Edits to a minibinder against a Flavobacteriaceae outer membrane efflux protein

The target is an outer membrane efflux protein from Flavobacteriaceae, possibly a single domain of it, with the sequence: MPTLSGYLNGGYLGFSNEFSFLDSDQNWSGFSSFGISLNLPIFSSGMRSAATQRARINLEKAKDALTETEQQLKLQIASAKSDYQFAIEDYENKKQNLNLAERIEKKNQIKFSEGIASSFELRQAQTQLYTAQQEFLQSMLDVINKKATLETVLNTINN

The starting design is an 87-residue minibinder: DDDDDKKKRKKIKKKVKKLIKLVKKAIKAAKKKGNEQIVQLLQMALQILKIIYEMVSTMPVSQLPEILDIFHDIAKQVIKTAKKLAQ

Computed backbone of the complex, before any changes:
Amino acid sequence: MPTLSGYLNGGYLGFSNEFSFLDSDQNWSGFSSFGISLNLPIFSSGMRSAATQRARINLEKAKDALTETEQQLKLQIASAKSDYQFAIEDYENKKQNLNLAERIEKKNQIKFSEGIASSFELRQAQTQLYTAQQEFLQSMLDVINKKATLETVLNTINN
Amino acid sequence: DDDDDKKKRKKIKKKVKKLIKLVKKAIKAAKKKGNEQIVQLLQMALQILKIIYEMVSTMPVSQLPEILDIFHDIAKQVIKTAKKLAQ
């Protein structure tokens, strides 16, 4: 009999040896594969006994908690993937911006050495290059952080 | 292959460590010249490289392609910055 929320939240109920083995072979499907259907004979009492009704209510609460946990995990994975993809796109954008700022600064250095650009124009180009360099490095840190978050969320599924 | 992954991991860690040492030397040189902007850029690069070293040490090699792209881009930026520092 598979165990419920205790095993799925980072531990297992005390009868999960078979379930632990299934988790090593399959990711999330252990929750789905052990869906429980309980049929109780109505004729044994004309009305269900109190113990049988409590067992049925507890089972329904456990199934609802499992569904909620699965939906929360799916949202966390989707959010982490979206954040990571955005960080990759921003990193590529900042790389292009840096390449442009480098070309502009190089052009202004040549113009300044030839007496065509002022020191003010060169200094403005150099300030913009510094800003682009900072933004590119920050975008790298963002990718790294979002990658670490995504891997953490994905490792939660495998456990 | 598990032995092949261990070899790749060791190689990558050596390259990252080598770049960290280079960046630390470049920071010292930039401080001597009083170039605060270059110091800040190199300190950001050092922070990122330390995180990359930790990730390479703990994550499967198959999960690192974008991180290695970042490592190569940082190496390019350090080389460009060191050339400017020498001018």

All structures and changes in binding described here are computed predictions, and none has been confirmed by measurement.

Q37->S in helix 2 of the binder, when compared with the starting design, produces much looser predicted binding. Q37 rests against target Y130, and the shorter serine still reaches that ring, while binder I70 loses its contact with target I144. Serine may cover the ring less well or support the helix less well, but the contacts do not clearly account for so large a loss. The edit is dropped.

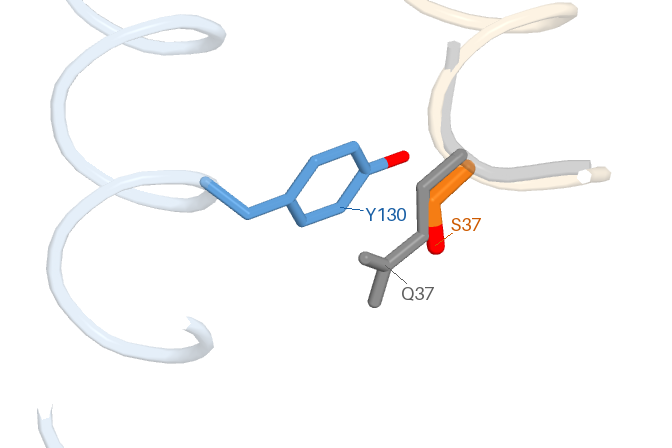
Binder edit Q37->S beside target Y130, with the old side chain in gray, the new one in orange and the target residue in blue. These views use one predicted model apiece and draw its polar contacts as dashes; some don't hold up in repeat predictions, and the text doesn't count them.

If M59->Q is made in the loop between binder helices 2 and 3, predicted binding stays about level with the starting design. The methionine lies against target K147 and E151, whereas the glutamine forms a hydrogen bond to E151. Binder I51 and I52 also lose touch with target I144. The polar gain may roughly offset the lost packing, and M59 is retained.

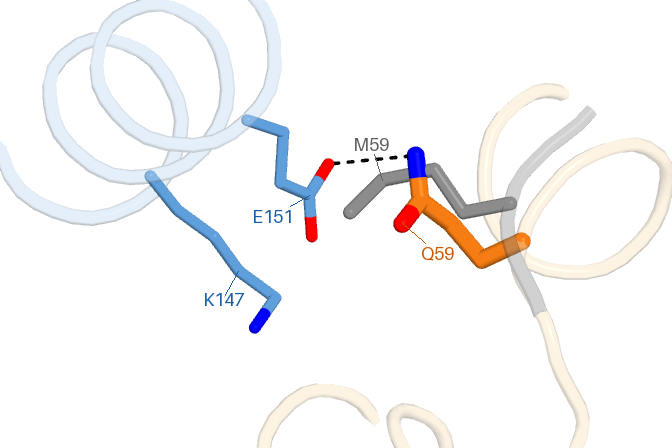
Binder edit M59->Q with target K147 and E151.

Introduced into helix 2 of the starting design, L41->P produces essentially no net change in predicted binding. The leucine sits against target Y130, Q133, Q134 and L137, while the proline only grazes Y130 and L137. The hydrogen bond from binder Q40 to target Y130 disappears, as does the contact of binder M59 with target K147. The contacts do not explain this tolerance, particularly as proline usually disturbs a helix. The mutant is not carried forward.

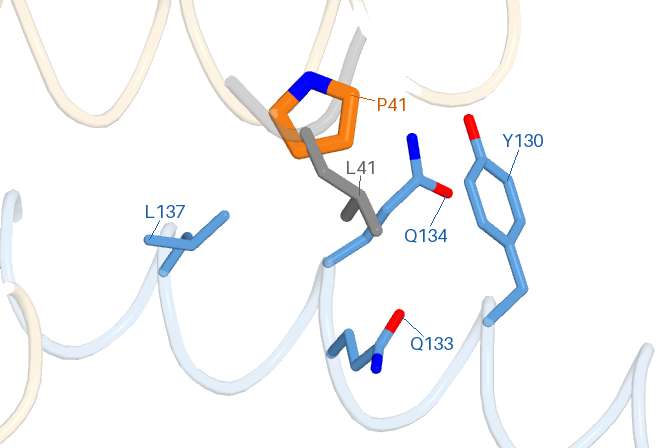
Binder edit L41->P with target Y130, Q133, Q134 and L137.

Q37->Y, when compared with the starting design, is predicted to produce much looser binding. The tyrosine lies against target Y130, as the glutamine does, but binder Q40 loses its hydrogen bond to that residue and binder L41 no longer touches it. With both a smaller and a larger side chain faring badly, the site may depend on the particular size and polarity of glutamine. Q37 stays.

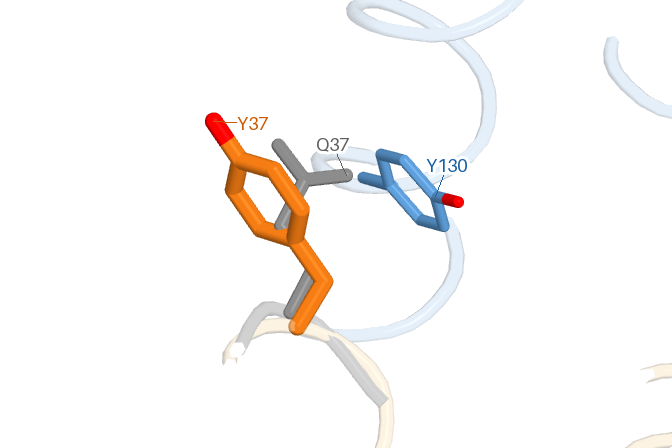
Binder edit Q37->Y with target Y130.

If M44->I is made in helix 2 of the starting design, predicted binding goes down. The long, flexible methionine spans target Q134, L137 and Q138, whereas isoleucine meets only L137. Isoleucine is also hydrophobic, so the likely cause is its shape, which is shorter and branches next to the backbone. The edit is discarded.

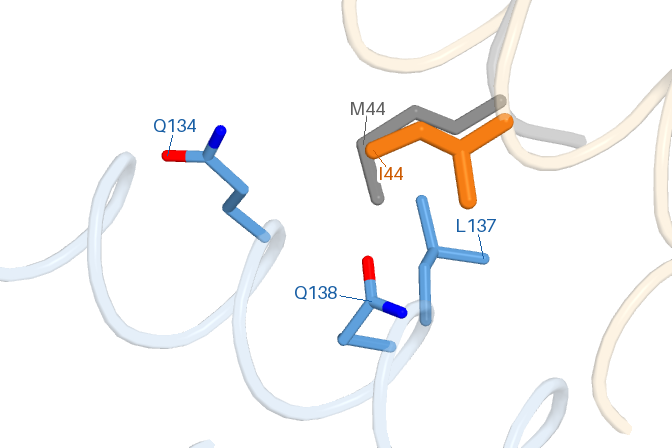
Binder edit M44->I with target Q134, L137 and Q138.

Introduced into the same helix of the starting design, Q40->Y produces a loss in predicted binding. The glutamine forms a hydrogen bond to target Y130, and the tyrosine gives this up to lean on target Q134. That bond also disappears in the L41->P mutant without a net penalty, so a poor fit of the bulky ring may contribute here. Q40 is retained.

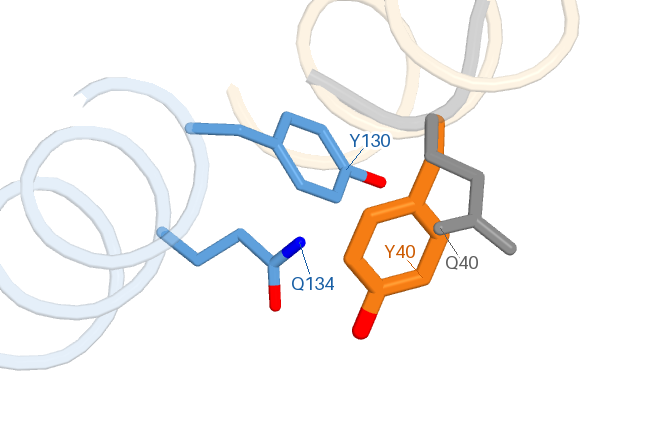
Binder edit Q40->Y with target Y130 and Q134.

I48->R, further along binder helix 2, produces far looser predicted binding than the starting design. The isoleucine sits on a hydrophobic patch formed by target L137, M140 and L141. The mutant cannot be placed reliably on the target, so its contacts are unknown. A reasonable inference is that this patch cannot compensate a charged side chain for the water it would shed on burial. The edit is dropped.

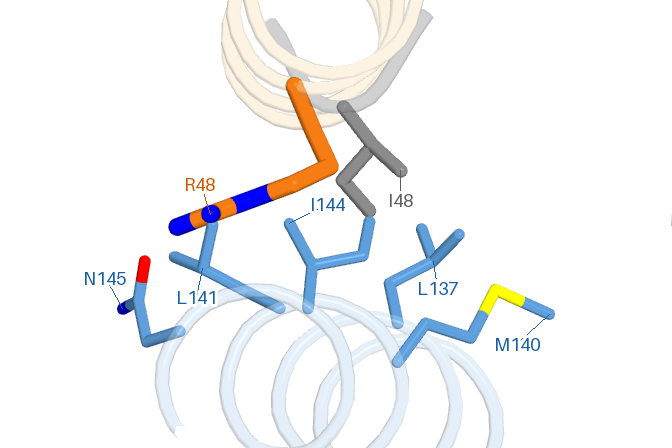
Binder edit I48->R, overlaid on the earlier design's pose, with target L137, M140, L141, I144 and N145.

If Q37->F is made in the starting design, predicted binding goes down sharply. The glutamine contacts target Y130, but the mutant has no dependable modelled position from which to read new contacts. Serine, tyrosine and phenylalanine all lack the flexible, amide-tipped side chain of glutamine, which suggests that this matters more than offering Y130 an aromatic partner. The starting design remains the best design so far.

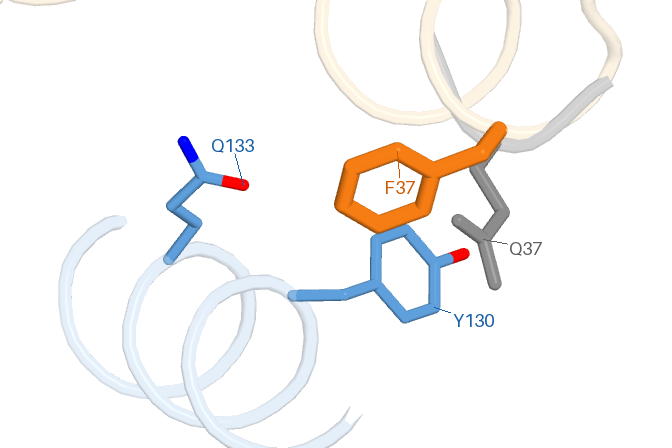
Binder edit Q37->F, overlaid on the earlier design's pose, with target Y130 and Q133.

Introduced into the starting design near the beginning of helix 3, P65->A produces a gain in predicted binding. Neither residue makes a lasting contact with the target, so the contacts do not explain the gain. Alanine favors helices and restores the backbone NH that proline lacks, which may help to position the neighboring interface residues, binder E66 and I67. This mutant becomes the best design so far, and A65 is carried forward.

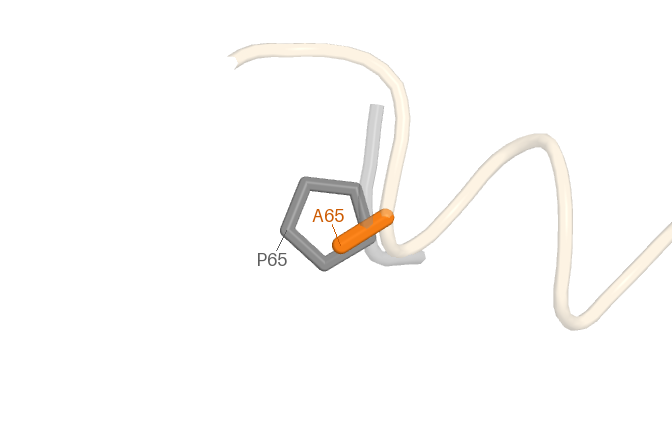
Binder edit P65->A, with no target residue near enough to be drawn.

D73->A in binder helix 3, when compared with the best design so far, produces looser predicted binding. The aspartate forms a hydrogen bond to target Y91 and a salt bridge with target K95, and it also touches target F136. Alanine keeps only the F136 contact. The loss probably reflects the missing carboxylate, which suits both the tyrosine hydroxyl and the positive lysine. D73 is retained.

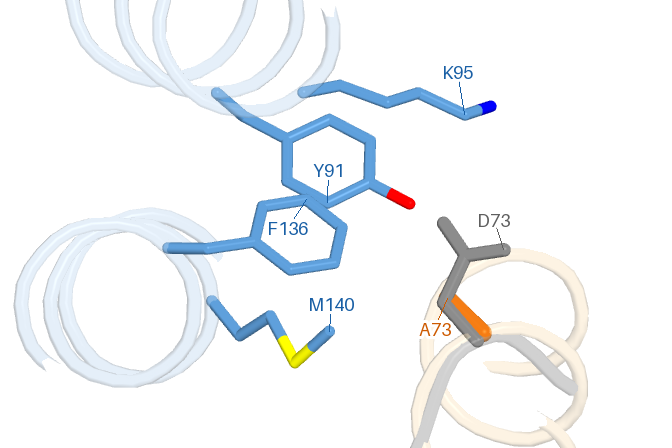
Binder edit D73->A with target Y91, K95, F136 and M140.

If L68->V is made in helix 3 of the best design so far, predicted binding stays about where it is. Neither leucine nor valine engages the target consistently, and the binder appears to accommodate the smaller hydrophobic side chain. The edit is not adopted.

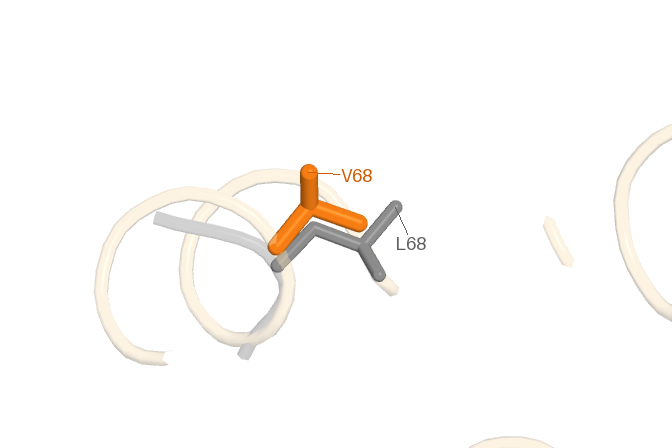
Binder edit L68->V, with no target residue near enough to be drawn.

Introduced into helix 3 of the best design so far, Q63->K produces a gain in predicted binding. The glutamine engages target K147 through a backbone hydrogen bond. The lysine preserves that bond and adds a salt bridge with target E151. Elsewhere, binder I48 gains a contact with target I144, while binder M55 and M59 lose theirs with target I144 and K147, respectively. The new charge pair is the most direct explanation, although the shifts in packing may contribute. This mutant, carrying A65 and K63, becomes the best design so far.

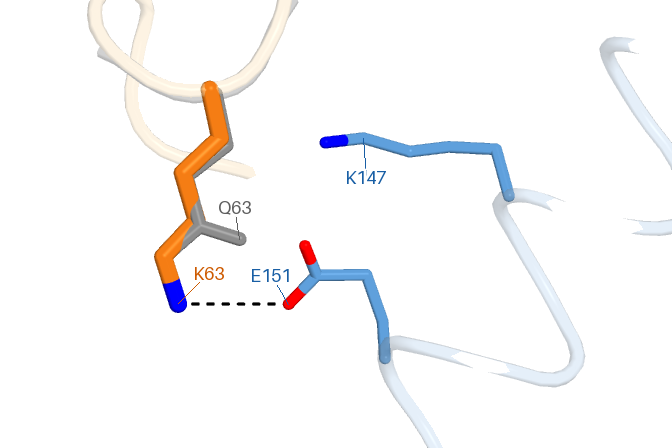
Binder edit Q63->K with target K147 and E151.

K8->I in binder helix 1, when compared with the best design so far, produces roughly equivalent predicted binding. Neither side chain has a persistent contact with the target. In the mutant, binder M55, M59 and K63 pick up packing against target I144, K147 and E151, respectively, which suggests that such small rearrangements can occur with little effect. K8 stays.

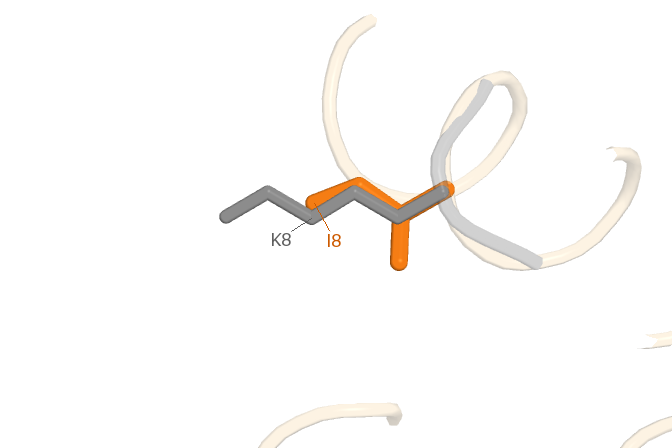
Binder edit K8->I, with no target residue near enough to be drawn.

If I67->A is made in helix 3 of the best design so far, predicted binding goes down steeply. The isoleucine lies against target I144 and K147, and no trustworthy bound arrangement emerges for the mutant. Because alanine suits a helix well, the likelier cause is the removal of hydrophobic bulk that seats helix 3 on the target. The edit is discarded.

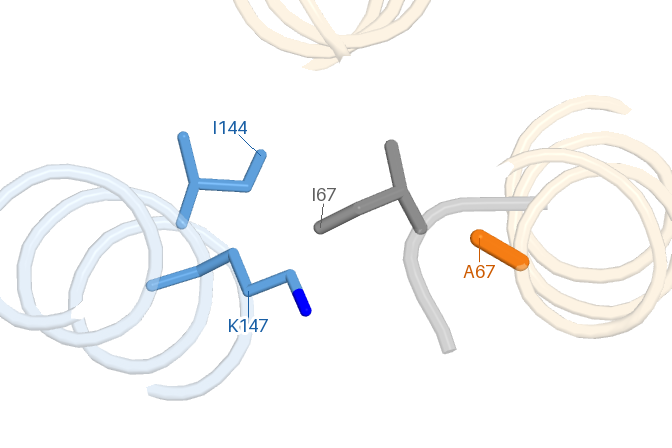
Binder edit I67->A, overlaid on the earlier design's pose, with target I144 and K147.

Introduced into helix 3 of the best design so far, Q77->F produces little net change in predicted binding. The glutamine touches target F136, whereas the phenylalanine meets target Q133 and L137. Binder M55 replaces binder I48 among the contacts of target I144, and binder K63 gains packing against target E151. The mutant seems to exchange contacts of similar value, and it is not carried forward.

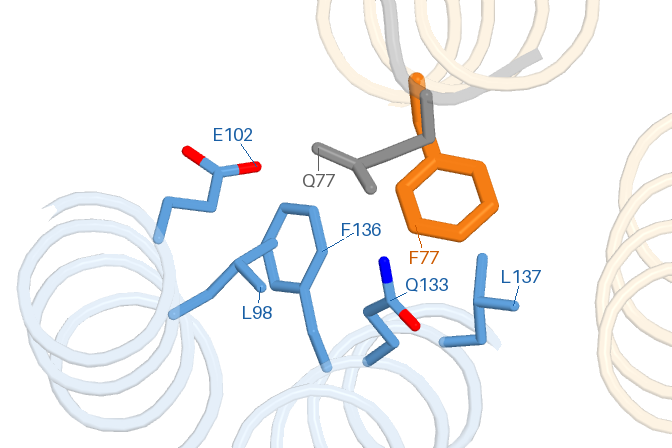
Binder edit Q77->F with target L98, E102, Q133, F136 and L137.

M44->L in binder helix 2, when compared with the best design so far, produces about equivalent predicted binding. In this design the methionine contacts target L137 and Q138. Leucine keeps only L137, and binder M59 regains target K147. Isoleucine also keeps only L137 yet fares worse, so leucine may fit the helix better because it branches further from the backbone. The two edits are made in different designs, which limits the comparison. M44 is retained.

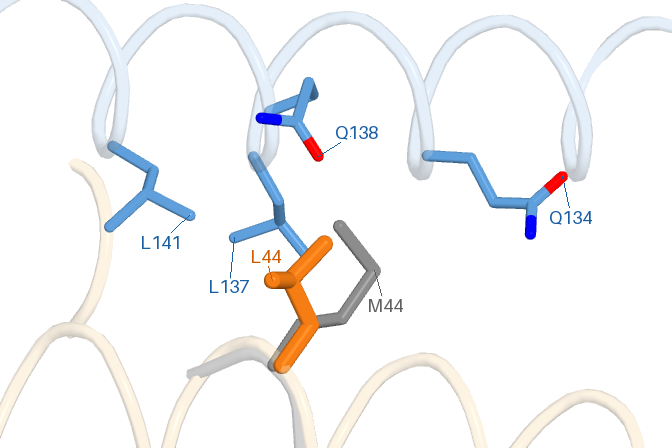
Binder edit M44->L with target Q134, L137, Q138 and L141.

If I48->Q is made in the best design so far, predicted binding goes down. The isoleucine covers target L137, M140, L141 and I144. Glutamine still touches M140, L141 and I144 and forms a hydrogen bond to the backbone of L137, while binder M44 and K63 gain packing against target Q134 and E151, respectively. These additions apparently fail to repay the cost of placing a polar amide on a hydrophobic surface, a reading that also fits the larger loss with charged arginine. The edit is dropped.

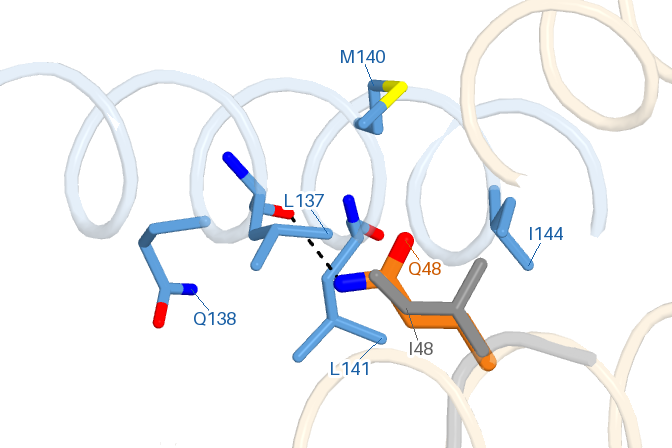
Binder edit I48->Q with target L137, Q138, M140, L141 and I144.

Introduced into helix 3 of the best design so far, E66->P produces no appreciable change in predicted binding. The glutamate forms a hydrogen bond to target Y84 and rests on target I88, while the proline only brushes target Y84 and K147. Binder I48 and I67 lose contact with target I144 as binder M55 gains it, and binder K63 loses its backbone hydrogen bond to K147 but gains packing against target E151. The contacts do not explain why these losses cost so little. The edit is not adopted.

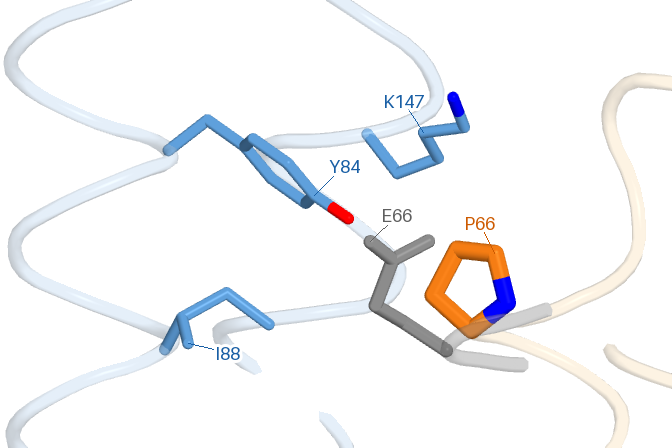
Binder edit E66->P with target Y84, I88 and K147.

The best design overall carries P65->A and Q63->K. It is predicted to bind more tightly than the starting design, and its interface is modelled with confidence. Its sequence is: DDDDDKKKRKKIKKKVKKLIKLVKKAIKAAKKKGNEQIVQLLQMALQILKIIYEMVSTMPVSKLAEILDIFHDIAKQVIKTAKKLAQ

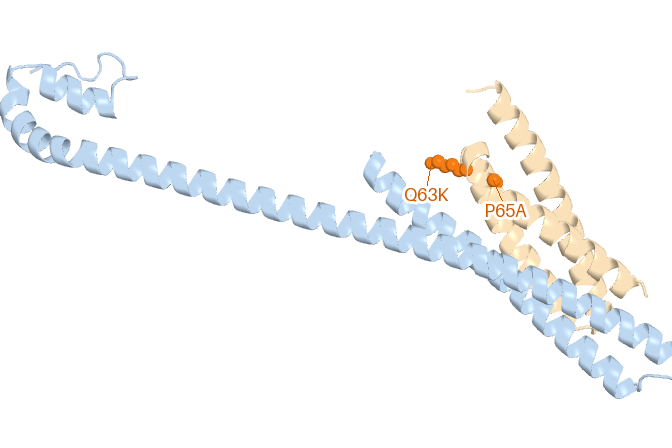
The whole final complex, with the target in pale blue, the binder in pale orange and the side chains from Q63->K and P65->A as orange spheres.

The predictions favor a binder whose helices 2 and 3 cover the hydrophobic surface of target L137, M140, L141 and I144. Binder I48 and I67 appear central, with position 48 needing a nonpolar side chain and position 67 more bulk than alanine offers. Binder I51, I52, I70 and I74 meet the same surface but are untested. At binder position 44, methionine or leucine appears more suitable than isoleucine.

Around this surface, the predictions favor matched polar side chains on the binder: glutamines at 37 and 40 beside target Y130, aspartate at 73 facing target Y91 and K95, and lysine at 63 facing target E151. Alanine is preferred to proline at binder position 65, despite making no lasting target contact, and the edits tried at binder positions 8, 41, 59, 66, 68 and 77 make little predicted difference. The changes to avoid in the binder, on these predictions, are a polar or charged residue at 48, truncation to alanine at 67 or 73, serine or an aromatic ring at 37, and tyrosine at 40.